The target is an MPN domain-containing protein from Sphingomonadales, and the sequence used here may be just one domain of it.

Target sequence: MRLAIPAGVPTPSTAGTQSGQRNHMHLNAMLLYLREQIFAHGGGNEHLHAIFLDADRGFLADRRIVSGNGTALALRMRALFTMALQIGSRSLIVAHNHPSGDCRPSVHDIAATRRMAAIAAALDIELLDHIIITPDRAYSMRAGGDL

The binder, a 93-residue helical miniprotein, starts as: DDLFLLRVFIEILRKRARELSSPGKSKFIIRLLRALMSNSSNPEFKRKARKIIRLLARISEASEEDREEFEKEFEEYFEELIEELFIELEEDQ

Folding the sequences together gives this model.
């Protein structure tokens, strides 16, 4: 099982990560963007960011997903899918941070991701990936086999 | 795959170009461009990226009257940069 994706800025403490490899440039660029969006609001709370794509995987919009009732992922799923339907999205990428600094998914994260994928599929929307991001690491649910 | 994610990222950058040139967002794009330059061996990409970094600094200091002209210039150079980034990605595959 892959526990982490290399960070957007290579660190010497990342064991087994091939820092500076050209094949990582495109992943690093997307991770830099997602980190900027998520950590603009502070790393002490859990934030969810969504990228909404059309049927051809073309970019439509991206948004921070907020709920008026706090941090529960179930409440943010309602907001996420409301927005996906309003935008006309046909596929999604979502990312959130762990304030702990550990990008490994919890059992609850995996269960929530699978629920999110099932809800998306029922709406004819594909959940392409769910990425857990910390300042120096990331975890892809799809690459990790949890999605 | 990995190329798919980068194409989405490039589309994000293209669609948000005007927002990213604003003073509140230009620090991020400058940091991003410097990271990409550090990982690139393409001198044309590096030259275009440096030009954009300089232009973003001028936009942040410009009067409102001058800012519109600099932002138009930014959008033109940004499109050229995006094309150069695609070329580099194709060569990496």
């Amino acid at each position: 099982m892959r526990l982490a994706i290399p960070a957007g800025v290579p660190t010497p403490s990342t064991a087994g990560t091939q820092s500076g490899q050209r094949n990582h440039m495109h992943l690093n660029a997307m991770l830099l963007y997602l980190r900027e969006q998520i950590f603009a609001h502070g790393g002490g709370n859990e934030h969810l960011h969504a990228i909404f794509l059309d049927a051809d995987r073309g970019f439509l919009a991206d948004r921070r997903i907020v709920s008026g009732n706090g941090t529960a992922l179930a409440l943010r799923m309602r907001a996420l899918f409301t927005m996906a339907l309003q935008i006309g999205s046909r596929s999604l990428i979502v990312a959130h941070n762990h304030p702990s600094g550990d990008c490994r998914p919890s059992v609850h994260d995996i269960a929530a991701t699978r629920r999110m994928a099932a809800i998306a599929a029922a709406l004819d929307i594909e959940l392409l990936d769910h990425i857990i991001i910390t300042p120096d690491r990331a975890y892809s649910m799809r690459a990790g086999g949890d999605l | 795959d990995d190329l798919f994610l980068l194409r989405v990222f490039i589309e994000i950058l293209r669609k948000r170009a005007r927002e990213l040139s604003s003073p509140g967002k230009s620090k991020f794009i400058i940091r991003l461009l410097r990271a990409l330059m550090s990982n690139s061996s393409n001198p044309e990409f590096k030259r275009k990226a440096r030009k954009i970094i300089r232009l973003l600094a001028r936009i942040s200091e410009a009067s409102e009257e001058d800012r519109e002209e600099f932002e138009k210039e930014f959008e033109e150079y940004f499109e050229e940069l995006i094309e150069e980034l695609f070329i580099e990605l194709e060569e990496d595959q």

The site runs along a target helix from M25 to Q37, across the strand residues I51, L53 and I93, and out to a loop carrying F59. It is largely nonpolar, with charged residues such as E36 and D62 around it. Binder helices 1 and 2 make most of the contacts. All structures and outcomes here are computer predictions, and none has been measured.

## Round 1: L5Y/F9M

The L5Y/F9M variant is predicted to be a stronger binder than the starting design, and it becomes the running best. On helix 1, L5 only grazes the target, whereas Y5 rests against target L27 and hydrogen bonds to D129. M9 keeps the phenylalanine's contacts with target A29, M30 and Y33. The tyrosine's reach and hydroxyl are a plausible source of the gain, but two residues change and the binder also repositions.

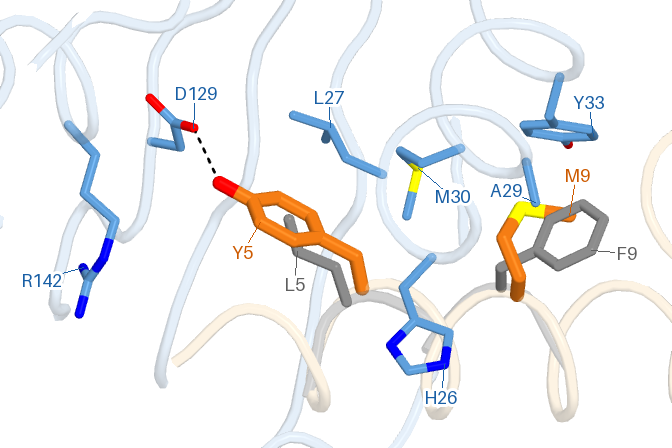
L5Y/F9M near target L27, M30, Y33 and D129, with old side chains in gray, new ones in orange and target residues in blue. In every panel, a dashed line is a polar contact in that particular model; the discussion ignores those that don't recur across predictions.

## Round 2: D2K

The D2K form is predicted to grip the target less tightly and is dropped. Either side chain lies against target N23, so the local contacts do not explain the loss. A positive charge may be unwelcome near the start of helix 1, where aspartate suits the helix dipole.

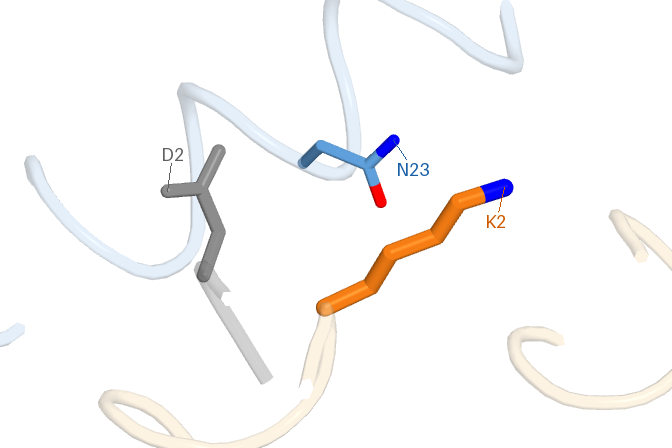
D2K beside target N23.

## Round 3: R31T

The binder bearing R31T is expected to engage the target about as tightly as the running best does, and R31 stays. From helix 2, the arginine only brushes target L32 and E36, and threonine brushes L32 alone. This position seems to contribute little.

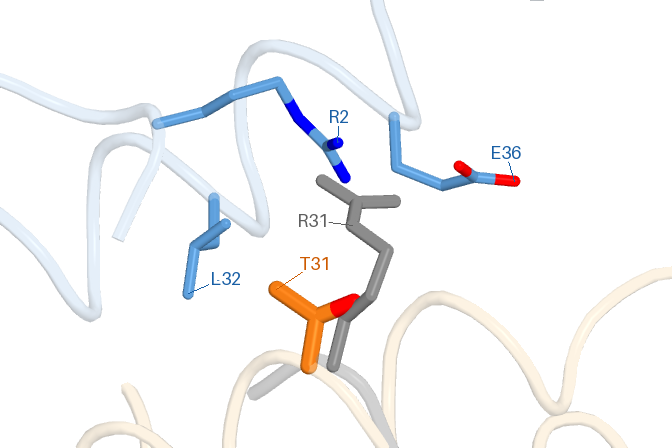
R31T with target L32 and E36.

## Round 4: I12F/L32F

The short version for I12F/L32F: likely far worse binding, so neither is kept. In the running best, I12 nestles against target Y33 and F59, and binder L32 against target A29 and L32. The variant cannot be placed reliably on the target. Two added rings may overfill a close-fitting interface, though either could be responsible.

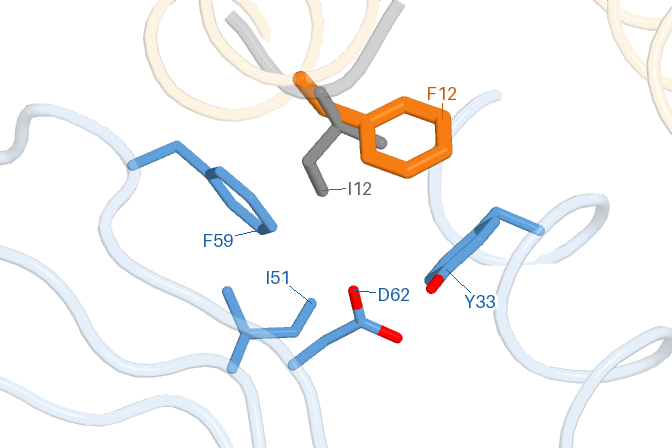
I12F with target Y33, I51, F59 and D62.

## Round 5: Y5L/S41T

In the Y5L/S41T variant, predicted recognition of the target is poorer than in the running best, and both are discarded. Restoring leucine gives up the hydrogen bond to target D129 and loosens the contact with L27. In a binder loop, S41 skims target R22, while T41 makes no lasting contact. This supports the value of Y5 without fully isolating it.

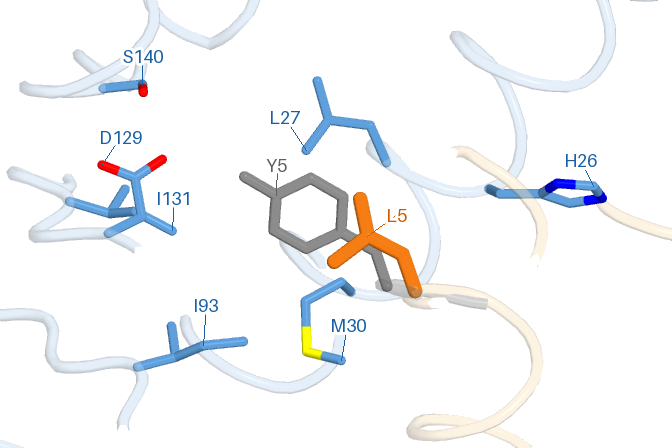
Y5L with target L27, M30, I93 and D129.

## Round 6: K15A/E44K

The K15A/E44K variant, set against the running best, is modelled as a roughly equivalent binder and is not adopted. Alanine on helix 1 still touches target F59, as lysine does, and position 44 on helix 3 stays clear of the target. Binder D92 loses its salt bridge to target R22. The substitutions could each be neutral, or they could cancel.

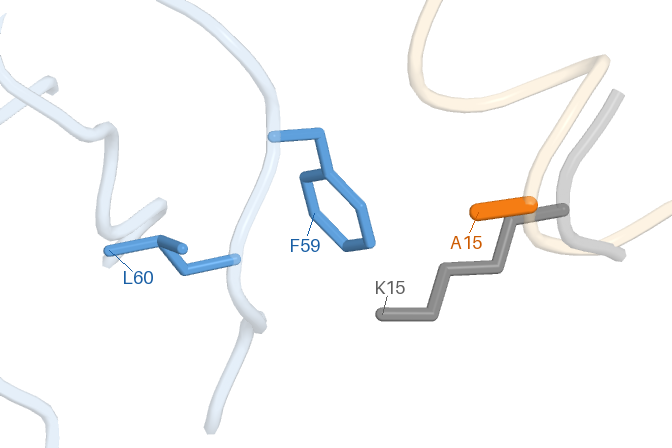
K15A beside target F59 and L60.

## Round 7: L36F/E88Y

The L36F/E88Y form is computed to grip the target less tightly and is set aside. Position 36 on helix 2 meets target M25 as either residue, and position 88 on helix 4 remains at the fringe of target R22 and M25. The rings gain no new partners, and the contacts leave the decline unexplained.

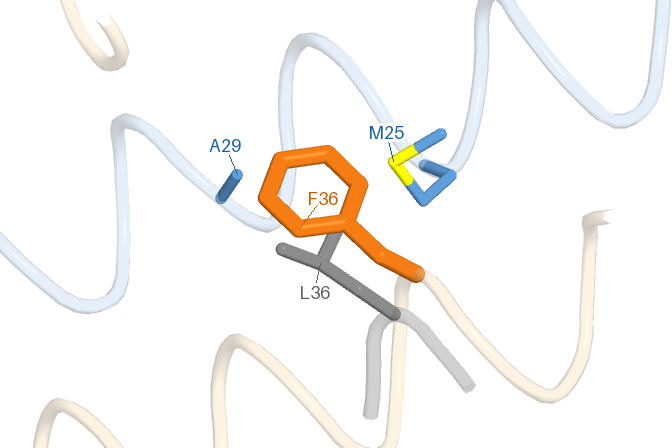
L36F with target M25 and A29.

## Round 8: D2Q/N39Y

The binder bearing D2Q/N39Y is predicted to engage the target less tightly than the running best does, so neither goes forward. Q2 keeps the contact with target N23. On helix 2, N39 touches target M25 and hydrogen bonds to Q21, while tyrosine retains only M25. That lost bond may matter, as may removing the charge at binder position 2 again.

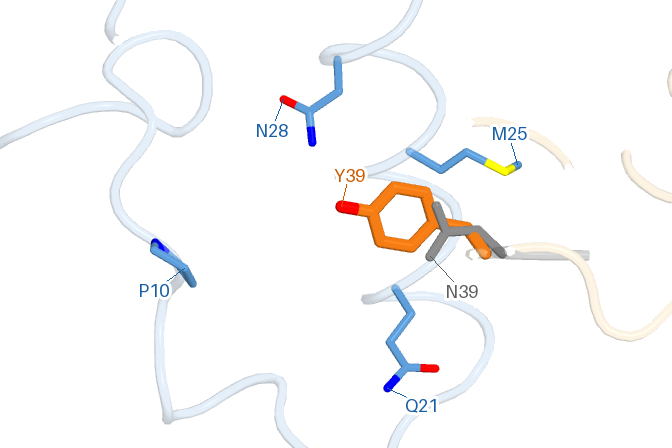
N39Y with target Q21, M25 and N28.

## Round 9: F4M/R16K

The short version for F4M/R16K: likely better binding, and both join the running best. On helix 1, F4 lies against target I93, L128 and R142, while the more flexible M4 settles against R57 and L128. K16 preserves the arginine's hydrogen bond to target Y33 and salt bridge to D62, and adds contact with F59.

Binder D2 now reaches target H24 and H26, including a hydrogen bond to the H26 backbone, while D92 loses its salt bridge to target R22. Better seating of helix 1 may underlie the gain, but neither substitution can be credited alone.

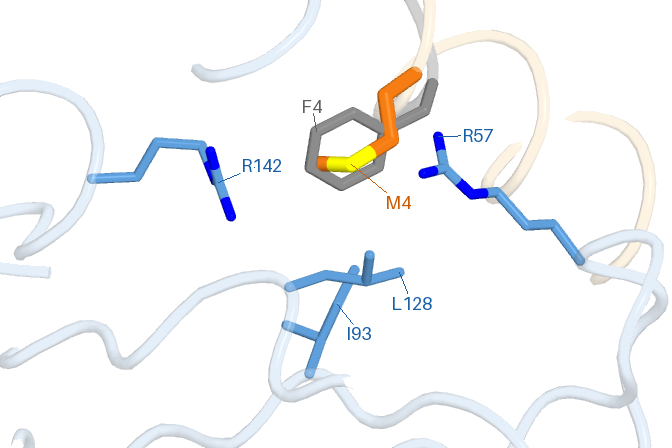
F4M with target R57, I93, L128 and R142.

## Round 10: F28L

In the F28L variant, modelled recognition of the target is poorer than in the running best, so F28 remains. From helix 2, the ring spans target L32, Y33 and E36, and leucine no longer reaches L32. The hydrogen bond from binder K16 to target Y33 and the salt bridge from binder K25 to target E36 also disappear. A broad ring probably fills this surface better and steadies its neighbours.

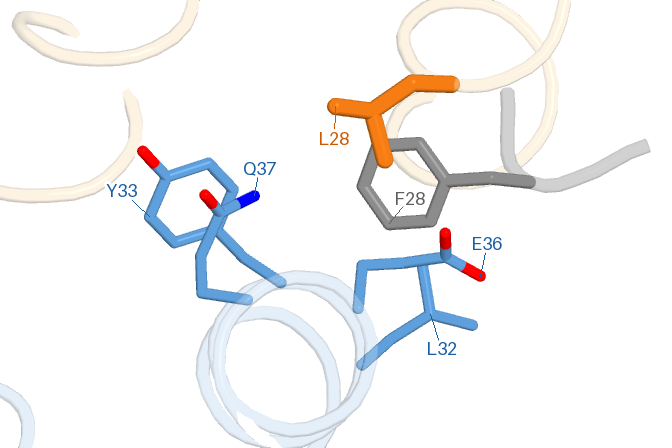
F28L with target L32, Y33, E36 and Q37.

## Round 11: L6V/L32W

The L6V/L32W variant, set against the running best, is a weaker binder by prediction and is dropped. V6 still touches target H26 and W32 still touches target A29, but binder D2 loses its hold on target H24 and H26. Tryptophan may be too bulky against the target helix, or valine may support the start of helix 1 less well.

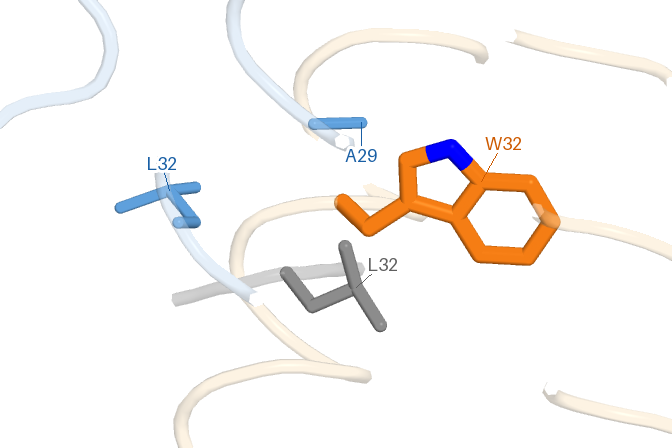
L32W beside target A29 and L32.

## Round 12: M4D/F28H

The M4D/F28H form is predicted to grip the target far less tightly and is rejected. D4 leaves target R57 and L128 to hydrogen bond with H26. H28 trades the phenylalanine's broad contact for a hydrogen bond to target E36. The binder moves, and its D2 loses target H24 and H26. The new polar bonds apparently cannot repay the nonpolar contact lost at the two positions.

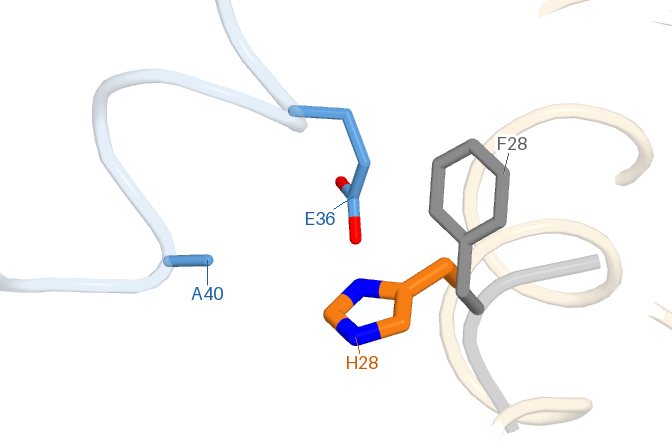
F28H with target E36 and A40, the old binder overlaid on the new pose.

## Round 13: K15A

The binder bearing K15A is expected to engage the target more tightly than the running best does, and it takes over that place. Alanine keeps the contact with target F59, and binder I12 now reaches target I51. A small, helix-favoring residue may let helix 1 settle closer. Round 6 showed no gain, but it included E44K and lacked F4M/R16K, so the benefit may depend on context.

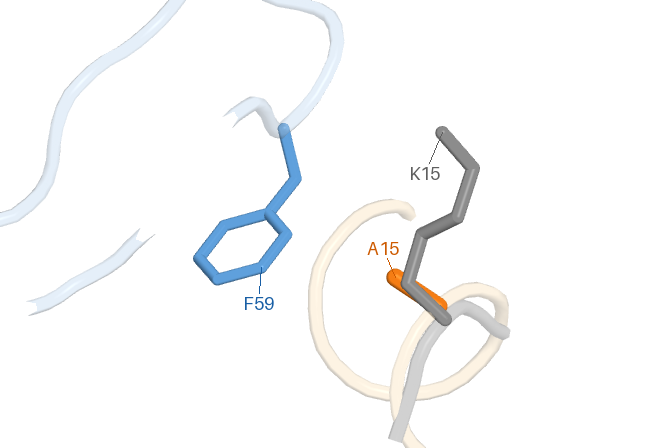
K15A beside target F59.

## Round 14: L32V

The short version for L32V: likely worse binding, so leucine stays. Binder L32 rests on target A29, whereas valine touches target L32 instead, and binder M9 and L36 pick up contact with A29. Valine is shorter and less suited to a helix, and either property could explain the loss.

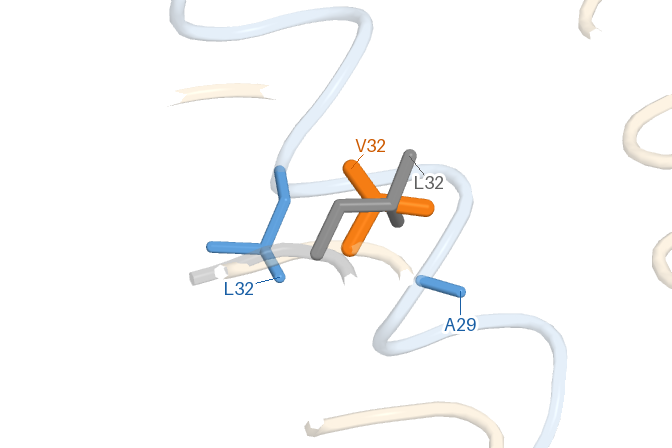
L32V beside target A29 and L32.

## Round 15: D92A

In the D92A variant, predicted recognition of the target is improved over the running best, and the substitution is carried forward. Neither residue, at the end of helix 4, holds a persistent contact with the target, so the interface offers no explanation. Removing an unpaired negative charge from the helix's C-terminal end might help the binder's own fold.

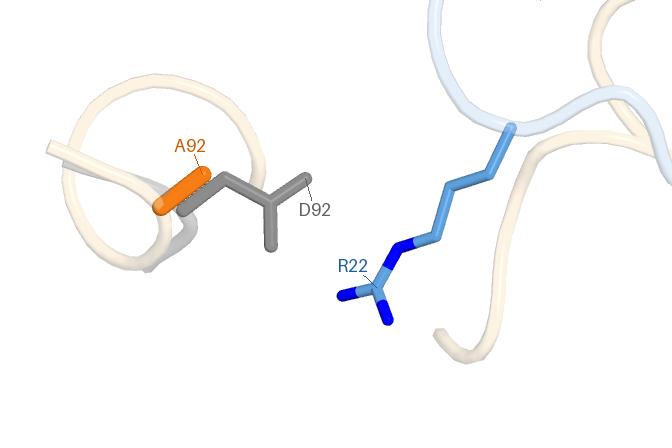
D92A with target R22.

## Round 16: A35N

The A35N variant, set against the running best, is computed to be about an equivalent binder and is not retained. On helix 2, alanine just grazes target L32, while asparagine lies against both A29 and L32. Added contact brings no evident benefit, perhaps because a polar amide is a poor partner for these nonpolar residues.

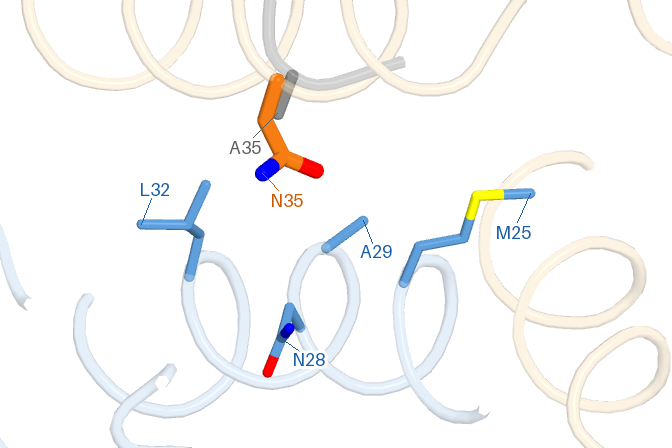
A35N with target M25, N28, A29 and L32.

## Round 17: V8I/L32V

The V8I/L32V form is predicted to grip the target less tightly, and the running best stands. On helix 1, I8 meets the same target residues as valine: M30, L53 and I93. Binder V32 again misses target A29, and D2 loses some of its contacts. L32V is unfavorable on its own, so this round shows only that V8I does not rescue it.

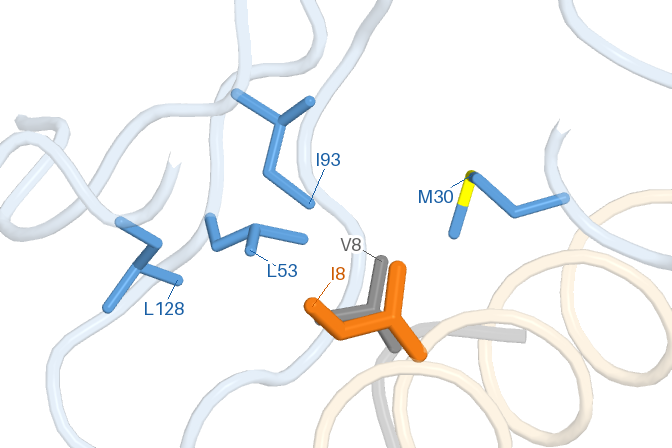
V8I with target M30, L53, I93 and L128.

## What the target wants

The best design overall carries F4M/L5Y/F9M/K15A/R16K/D92A. It is predicted to bind far better than the start, with a confidently modelled interface.

Final sequence: DDLMYLRVMIEILRAKARELSSPGKSKFIIRLLRALMSNSSNPEFKRKARKIIRLLARISEASEEDREEFEKEFEEYFEELIEELFIELEEAQ

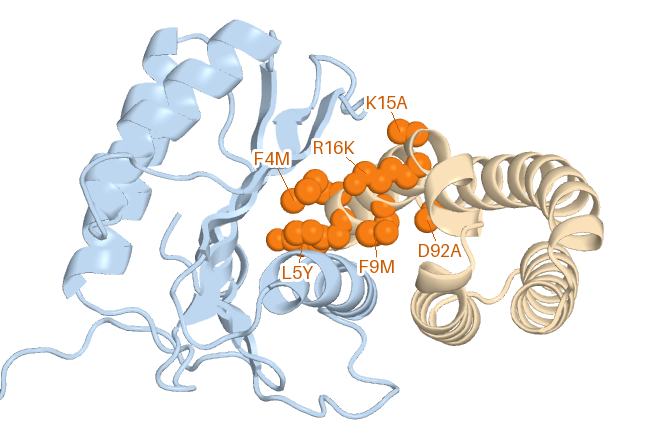
The final complex, with the target in pale blue, the binder in pale orange and side chains that differ from the start as orange spheres.

The predictions favor a helix 1 with a nonpolar face and polar anchors. Binder M4, V8, M9 and I12 cover target L128, I93, L53, M30, Y33, I51 and F59, with a small A15 beside F59. Binder D2 hydrogen bonds to the target backbone from M25 to L27, Y5 to target D129, and K16 to target Y33 while also pairing with D62. On helix 2, the predictions favor phenylalanine at 28 and leucine at 32 against the target helix, with N39 reaching the backbone of target M25. Binder positions 31 and 35 appear more tolerant, and alanine is preferred to aspartate at 92.

The clearest things to avoid are lysine at binder position 2, leucine at 28 and valine at 32, each of which lowers predicted binding alone. Paired substitutions also argue, less directly, against large rings at 12 and 32, polar residues at 4 and 28, and giving up Y5 or N39.